# Editing a minibinder against SoxY

The target is the thiosulfate oxidation carrier protein SoxY from Paracoccaceae, or possibly one domain of it: MELTRRRTLALGAAALTVTLLPIPASAAVDAQELVERYTGGVNPGEGPLQLTAPAVAENGSAVAIEVACPGARSIRILAPANPTPDVCAVHFGPLAGEERLSTRIRMADTMDLIALAEMDDGSFVQATARVSVTVGGCR

The starting design is a minibinder of 79 residues: MSIKEELEKNGFEPEIVGDPDDLILRVRKKDKNGKLTKVFEIEKKKDESIEIYLDQSEDQEQALKLLPDIILRILKEFQ

A model of the two together, with the target as the first chain:
């Protein structure tokens, strides 16, 4: 017996729907599940992926980072505690020069940033960096 | 000065394509023969995620110096 109004024109017994859930953790996604979404279930290994980030960012609205990974087709930056954890990705064409990106990203809170590289051979490599954020920069 | 104007001053030819839910900044540059070649594209999706496509090594180093500012300004200017 379900309680949802979407399913039924008639409700059995006055089953009051408890729709208020304290889900503060809903803004933070399990890092392993997030990574598996992009690898299709393959566990990333260690490799030449470098993720450079400050240990402390006073303002999370523009945190400077650099990623580099020789031999990568792409590098993706994930921020598990952001409202949108998939921050950005860079894809390298066959004529691209260096497999490197320097950018600024928004971080909502202190977290472990994840860089995920897809290598030319189809394998995945992961690196992480802890960044403490004093003033959150997301929305 | 807009992101488009700044790219033009650096010798690039930017173009904005797509719609409000999937905007693409396409950046090309003329080579020595006058042919437009694509240097990079940046896609901003509805959920604010950014996809960057680097296609050509010529002038890539100059483009990479601009990218940190470009990404932030895309989030501001193409709302």
């Amino acid at each position: 017996m379900e309680l949802t109004r979407r399913r039924t024109l008639a409700l059995g017994a006055a089953a009051l729907t408890v729709t208020l859930l304290p889900i503060p953790a809903s803004a933070a996604v399990d890092a392993q599940e997030l990574v598996e979404r992009y690898t299709g279930g393959v566990n990333p290994g260690e490799g030449p992926l470098q993720l450079t980030a400050p240990a402390v960012a006073e303002n999370g609205s523009a945190v400077a980072i650099e990623v580099a990974c020789p031999g990568a087709r792409s590098i993706r930056i994930l921020a598990p505690a952001n409202p949108t954890p998939d921050v950005c990705a860079v894809h390298f064409g066959p004529l691209a020069g260096e497999e490197r990106l320097s950018t600024r990203i928004r971080m909502a809170d202190t977290m472990d940033l994840i860089a995920l590289a897809e290598m030319d051979d189809g394998s995945f490599v992961q690196a992480t960096a802890r960044v403490s954020v004093t003033v959150g920069g997301c929305r | 000065m807009s992101i488009k104007e700044e790219l033009e001053k650096n010798g690039f030819e930017p173009e904005i394509v797509g719609d409000p839910d999937d905007l693409i900044l396409r950046v090309r540059k003329k080579d020595k023969n006058g042919k437009l070649t694509k240097v990079f594209e940046i896609e901003k999706k509805k959920d604010e995620s950014i996809e960057i496509y680097l296609d050509q090594s010529e002038d890539q180093e100059q483009a990479l110096k601009l990218l940190p500012d470009i990404i932030l300004r895309i989030l501001k200017e193409f709302q």

The site comprises two target strands, V87–F92 and R100–I105, the loop between them, and neighbors including A62, R76, T84, D86 and R106. The binder's fourth strand pairs with the first of these through the backbones of I50, I52 and L54, while its second helix lies against the other.

All structures and outcomes here are computed, not measured, and come from assessing predicted interfaces. Each candidate is compared with its parent, the best design up to that point. Edited positions always belong to the binder.

## E48→N and E51→W

Binder E48, in a loop, has no steady contact. E51, on the pairing strand, forms a salt bridge with target R76 and a hydrogen bond to H91, close to the like charge of D86. Evaluated for predicted binding, the pair is strongly unfavorable, and the parent stays. No reliable complex emerges. Tryptophan cannot form the salt bridge, a plausible cause, although the edits are not separated.

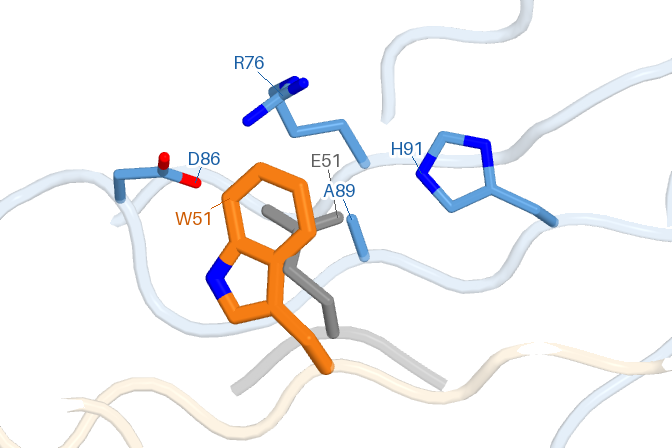
E51→W beside target R76, D86, A89 and H91, with the old side chain gray, the new one orange and target residues blue. Only one of the repeated predictions is pictured each time, with dashes for its possible hydrogen bonds; some don't hold up in repeat predictions, and the text doesn't count them.

## Q56→P and L75→M

Binder Q56, in the loop after the strand, only grazes target L95 and A96, and helical L75 just reaches target R106. The modeled complex suggests that these edits tighten binding, and the candidate becomes the parent. P56 rests against target G93, L95 and A96, and M75 against C88 and I105. Proline may steady the loop while flexible methionine reaches nonpolar surface; either could supply the gain.

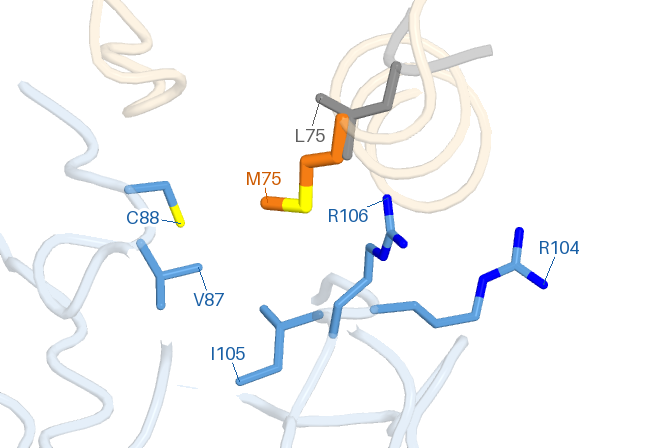
L75→M among target V87, C88, R104, I105 and R106.

## S49→D and P56→Q

Binder S49, just before the strand, lies against target D86, and P56 against target G93, L95 and A96. Following these edits, the target is expected to be bound worse than by the parent, which is kept. D49 forms a salt bridge with target R76 but sits near acidic D86. Q56 gives up the proline's packing, and binder I50 loses its backbone bond to target V87. These losses may outweigh the salt bridge.

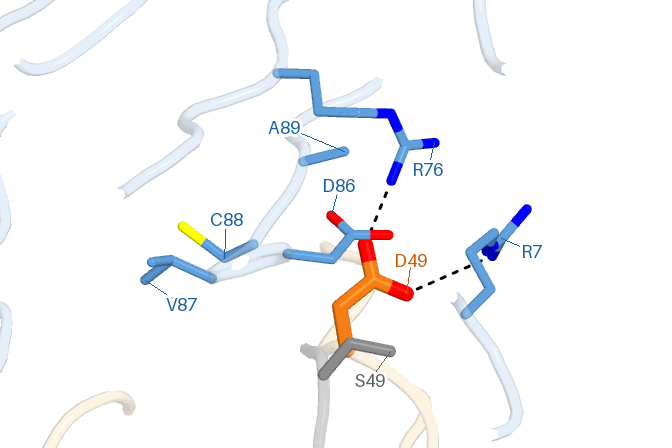
S49→D near target R76, D86 and V87.

## I52→T and P68→M

Binder I52 pairs with the backbone of target A89 and H91 and packs against V90. Helical P68 sits on target S102 and T103. Introduce both edits and the prediction is a steep decline in binding, so neither is kept. The binder has no dependable placement. Threonine puts a hydroxyl into a nonpolar contact and methionine needs more room than proline, but their effects cannot be told apart.

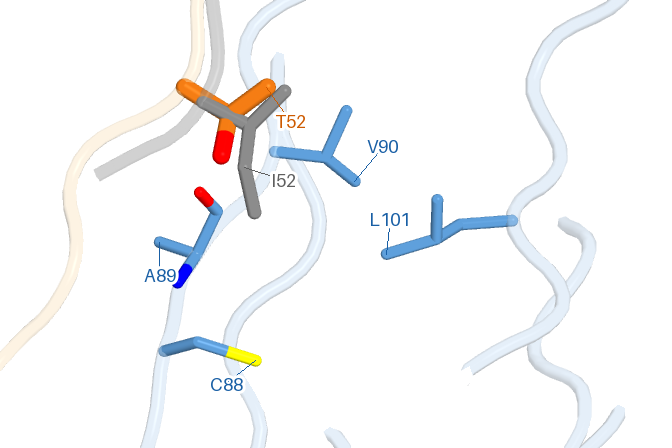
I52→T near target C88, A89, V90 and L101, with the candidate overlaid on the parent's pose.

## L54→G

Binder L54 ends the pairing strand, making backbone bonds to target H91 and G93 and packing against F92. The computed verdict on its replacement is strongly unfavorable, and leucine stays. The complex is no longer modeled with confidence. Glycine removes the nonpolar side chain and frees the backbone, which probably unmoors this end of the strand.

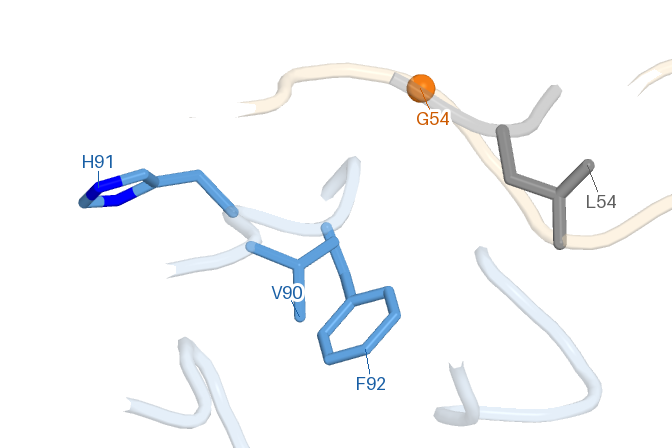
L54→G beside target V90, H91 and F92.

## I3→L and N33→D

Neither binder I3, in the first helix, nor N33, in a loop, touches the target steadily. The model suggests that the edits loosen binding, and the parent remains. Both new residues also stay clear of the target. Binder D47 now lies near the like charge of target D86, but the contacts offer no clear explanation.

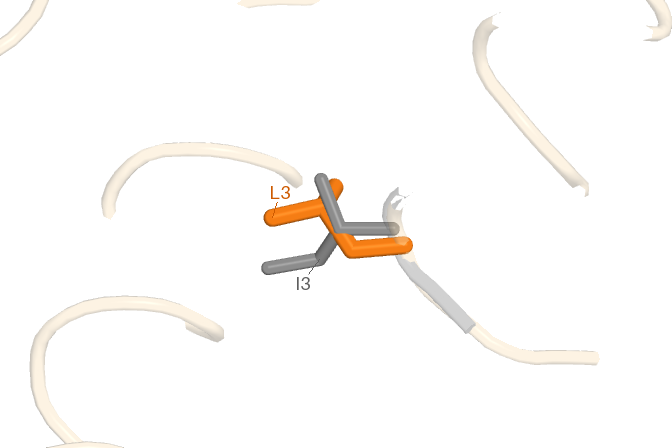
I3→L, with the parent overlaid on the candidate's pose and no target residue near enough to draw.

## I50→V

Binder I50 makes backbone bonds to target V87 and A89, and its side chain meets C88. With valine here, the target is predicted to be bound about as well as by the parent, which is retained. The backbone bonds survive, while the C88 contact lapses, as does that between binder P56 and target L95. Valine also suits strands, so pairing seems to matter more here than the extra carbon.

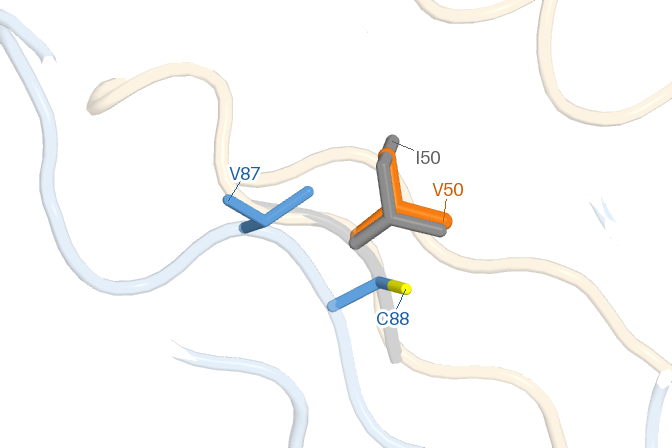
I50→V beside target V87 and C88.

## S49→D

This edit now appears alone, replacing the binder serine that lies against target D86. Make it, and predicted binding falls sharply, so serine stays. D49 again bridges to target R76, and it touches D86 and V87. Its short side chain may hold the charge awkwardly close to D86. Evidently a new salt bridge need not improve a design.

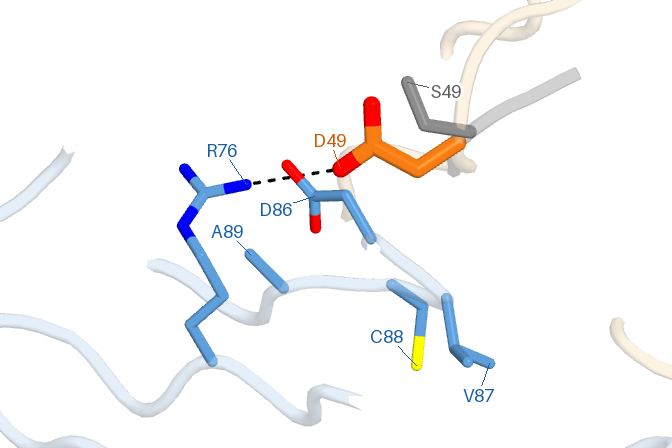
S49→D among target R76, D86, V87, C88 and A89.

## Y53→G and D69→W

Binder Y53, on the strand, packs against target H91, and helical D69 forms a salt bridge with target R104. Assessed for binding, the pair is predicted to be highly unfavorable and is dropped. No trustworthy pose results. The edits remove an aromatic contact and a charge pair at once, and either loss could be responsible.

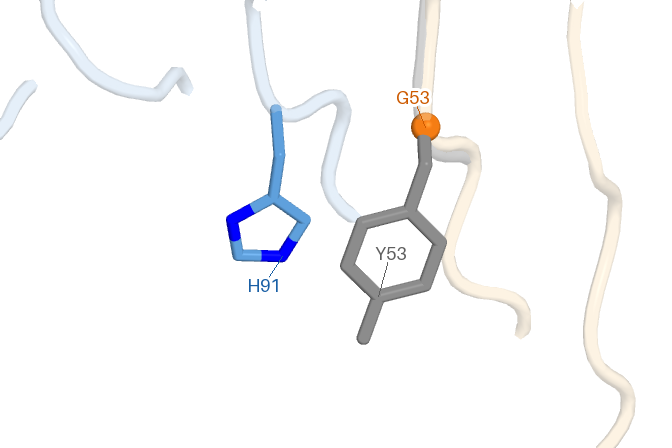
Y53→G beside target H91, with the candidate overlaid on the parent's pose.

## I50→V and E51→Y

Binder I50 pairs with target V87 and A89 and touches C88, while E51 engages target R76 and H91. The modeled complex points to much looser binding, and the parent stands. Y51 merely rests on target A89, and V50 keeps only the A89 pairing, although binder S49 gains a hydrogen bond to target D86. Since I50→V alone is about neutral, E51→Y is the likely cause. Neither aromatic residue tried here can supply glutamate's charge.

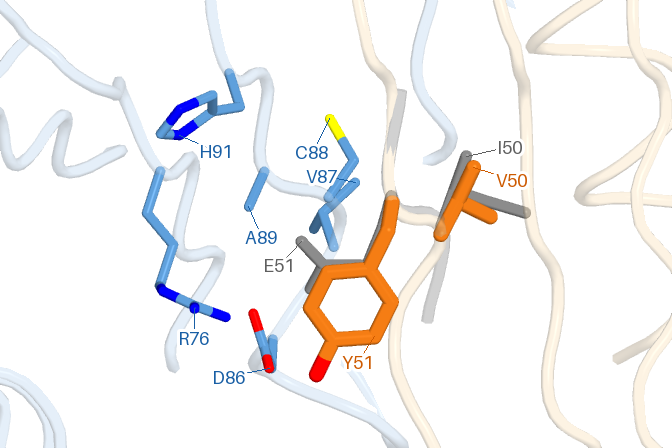
E51→Y and I50→V with target R76, D86, V87, C88, A89 and H91.

## L72→R

Binder L72, on the second helix, packs against target A62 and R104. After this edit, the target is expected to be held less well, so leucine is retained. R72 still touches target R104 but loses A62. Placing one positive charge beside another, in exchange for a nonpolar contact, probably accounts for the decline.

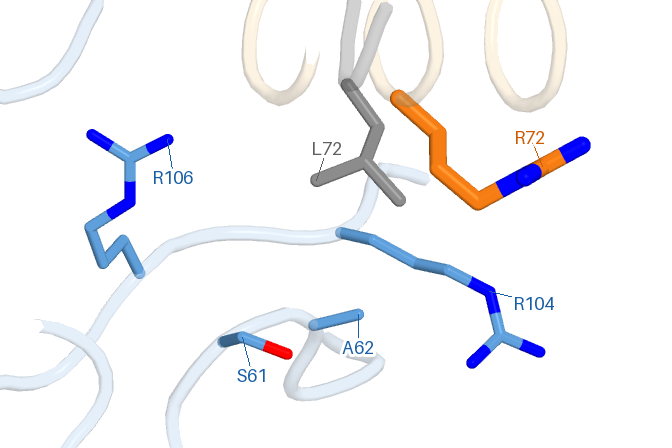
L72→R near target S61, A62, R104 and R106.

## L64→N

Binder L64, in the same helix, only brushes target R100. Introduce asparagine and the result is a large predicted improvement, making this candidate the parent. N64 itself scarcely reaches target E98. Elsewhere, binder D55 now packs against target G93 and L95 and hydrogen-bonds to the L95 backbone, while binder P56 loses contact with L95. The benefit appears indirect, perhaps a reseating of the binder's loop.

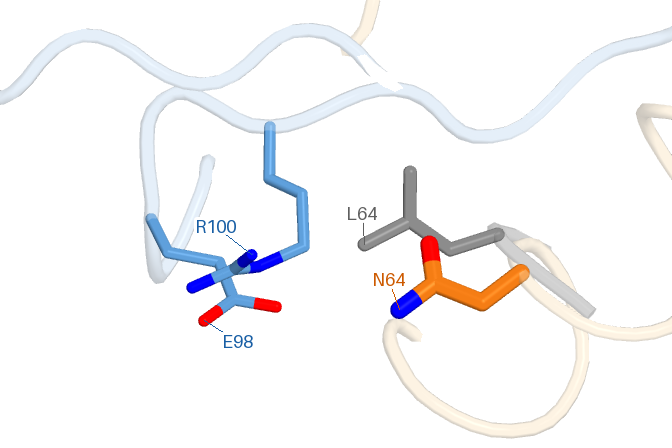
L64→N near target E98 and R100.

## P68→F

Binder P68 rests on target S102 and T103. Judged on predicted binding, phenylalanine here is unfavorable, and proline stays. F68 extends the contact to target A64 and R104, with a hydrogen bond involving backbone at R104. However, binder S57 loses its hold on target L95, and binder I52 leaves target C88. The bulky ring may shift the binder, gaining local contacts at the expense of distant ones.

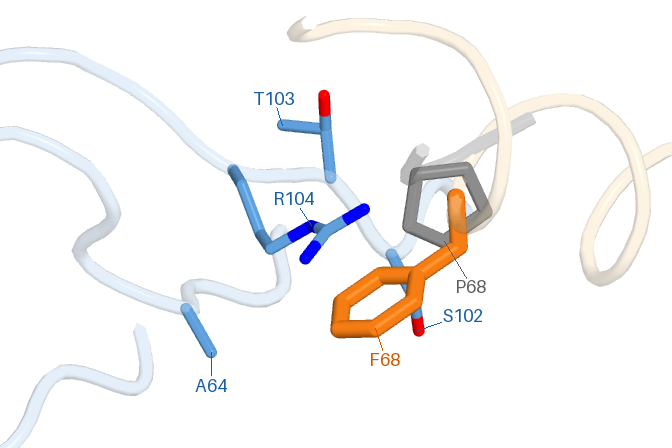
P68→F with target A64, S102, T103 and R104.

## D47→N and S57→G

These binder residues occupy loops at opposite ends of the strand. D47 has a hydrogen bond involving backbone with target T84, and S57 both packs and pairs with target L95. Modeling suggests that the edits tighten binding, and both are carried forward. N47 hardly touches T84, while G57 keeps the backbone bond to L95. Binder S49 gains a hydrogen bond to target D86, and binder M75 leaves target C88. Less negative charge near D86 or an easier turn at glycine might help, but neither edit is isolated.

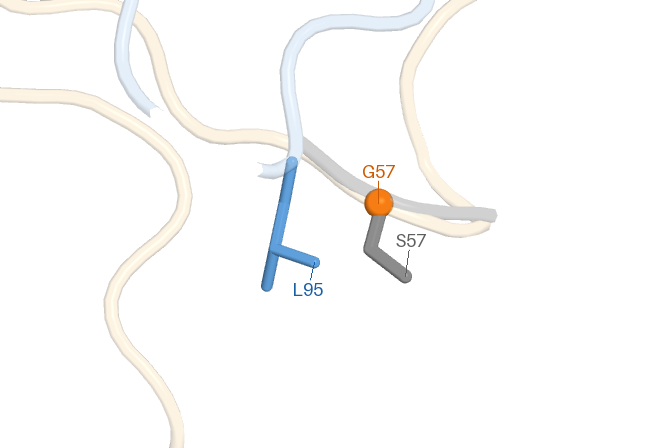
S57→G beside target L95.

## L54→N and L67→W

Binder L54 pairs with target H91 and G93 and packs against V90 and F92, whereas helical L67 barely reaches target L101. With both edits, the target is predicted to be bound far worse, and the parent is kept. N54 preserves the backbone bonds but loses the packing. W67 settles on target L101, and binder P68 leaves target S102. Together with the glycine result, this suggests that position 54 needs nonpolar bulk, though tryptophan may share the blame.

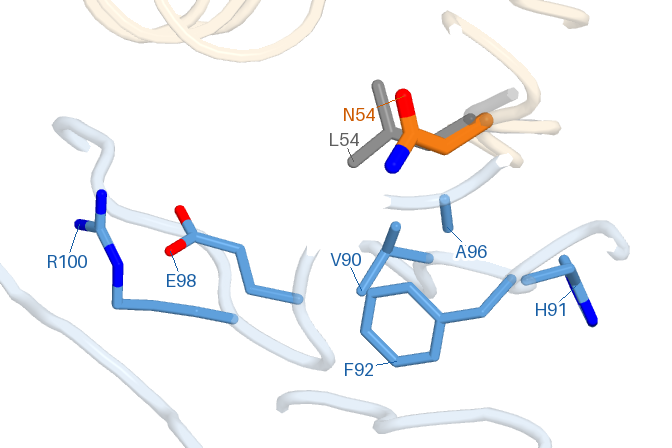
L54→N near target V90, H91 and F92.

## M75→I

Binder M75 packs against target V87, I105 and R106, with a hydrogen bond involving backbone at R106. Substitute isoleucine and there is essentially no shift in predicted binding, so methionine remains. I75 keeps the packing without the hydrogen bond. Binder I71 gains contact with target T103, and binder Q79 with target T84 and V87. Either nonpolar side chain seems able to cover this patch.

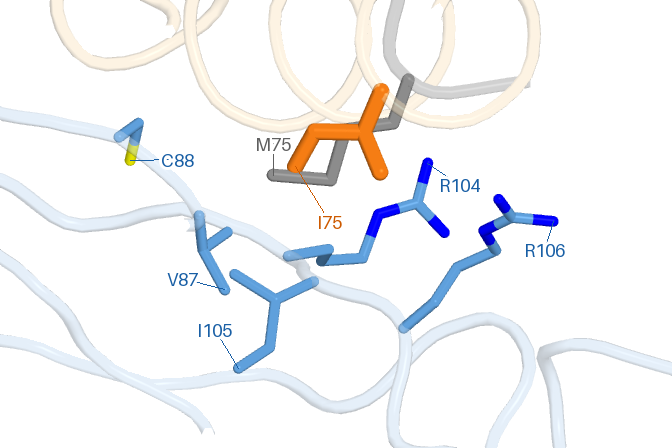
M75→I among target V87, C88, R104, I105 and R106.

## S49→E and P68→E

Binder S49 hydrogen-bonds to target R76 and D86, and P68 sits on target S102 and T103. Evaluated together, the edits are about neutral for predicted binding, and the parent is retained. E49 touches target T84 and pairs with the D86 backbone despite their like charges, while E68 makes backbone-mediated bonds with target T103 and R104. Binder E48 gains a salt bridge to target R106, but binder M75 loses target V87 and I105. Gains and losses may cancel, and glutamate's length may accommodate a charge that aspartate handles poorly.

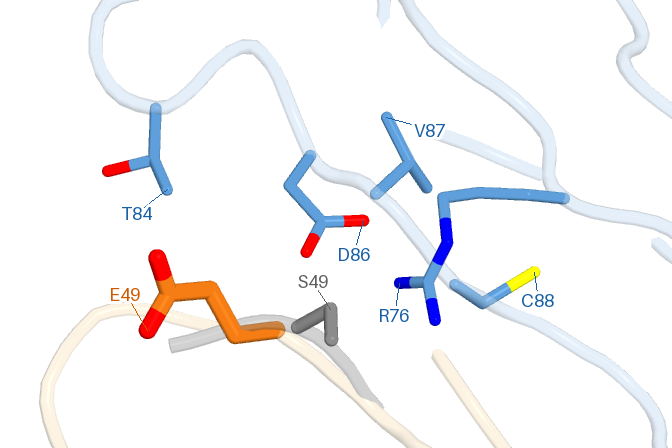
S49→E near target R76, T84, D86, V87 and C88.

## The resulting design

The best design carries D47→N, Q56→P, S57→G, L64→N and L75→M: MSIKEELEKNGFEPEIVGDPDDLILRVRKKDKNGKLTKVFEIEKKKNESIEIYLDPGEDQEQANKLLPDIILRIMKEFQ

Its interface is modeled with confidence, and it is predicted to bind far better than the starting design.

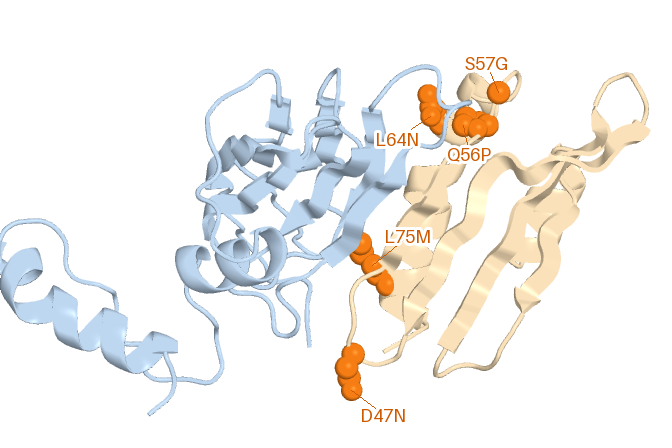
The final complex, with the target pale blue, the binder pale orange and side chains that differ from the start as orange spheres.

## What SoxY asks of a binder

The predictions favor a binder strand paired with target V87–G93 through positions 50, 52 and 54. Position 50 accepts isoleucine or valine. Position 54 favors leucine against target V90 and F92, and 51 favors glutamate facing target R76 and H91. Serine suits position 49, beside target D86. Binder I52, Y53 and D69 are prudent to keep, although each is changed only alongside another edit.

On the helix, the models favor leucine at 72, methionine or isoleucine at 75, and asparagine over leucine at 64, where the gain seems indirect. In the preceding loop, binder D55, P56 and G57 follow target G93–A96, though the proline and glycine each arrive with a partner edit.

The predictions argue against aspartate at 49, aromatic residues at 51, loss of nonpolar bulk at 54, phenylalanine at 68 and arginine at 72. They give little reward for an added contact or salt bridge that disturbs the rest of the interface.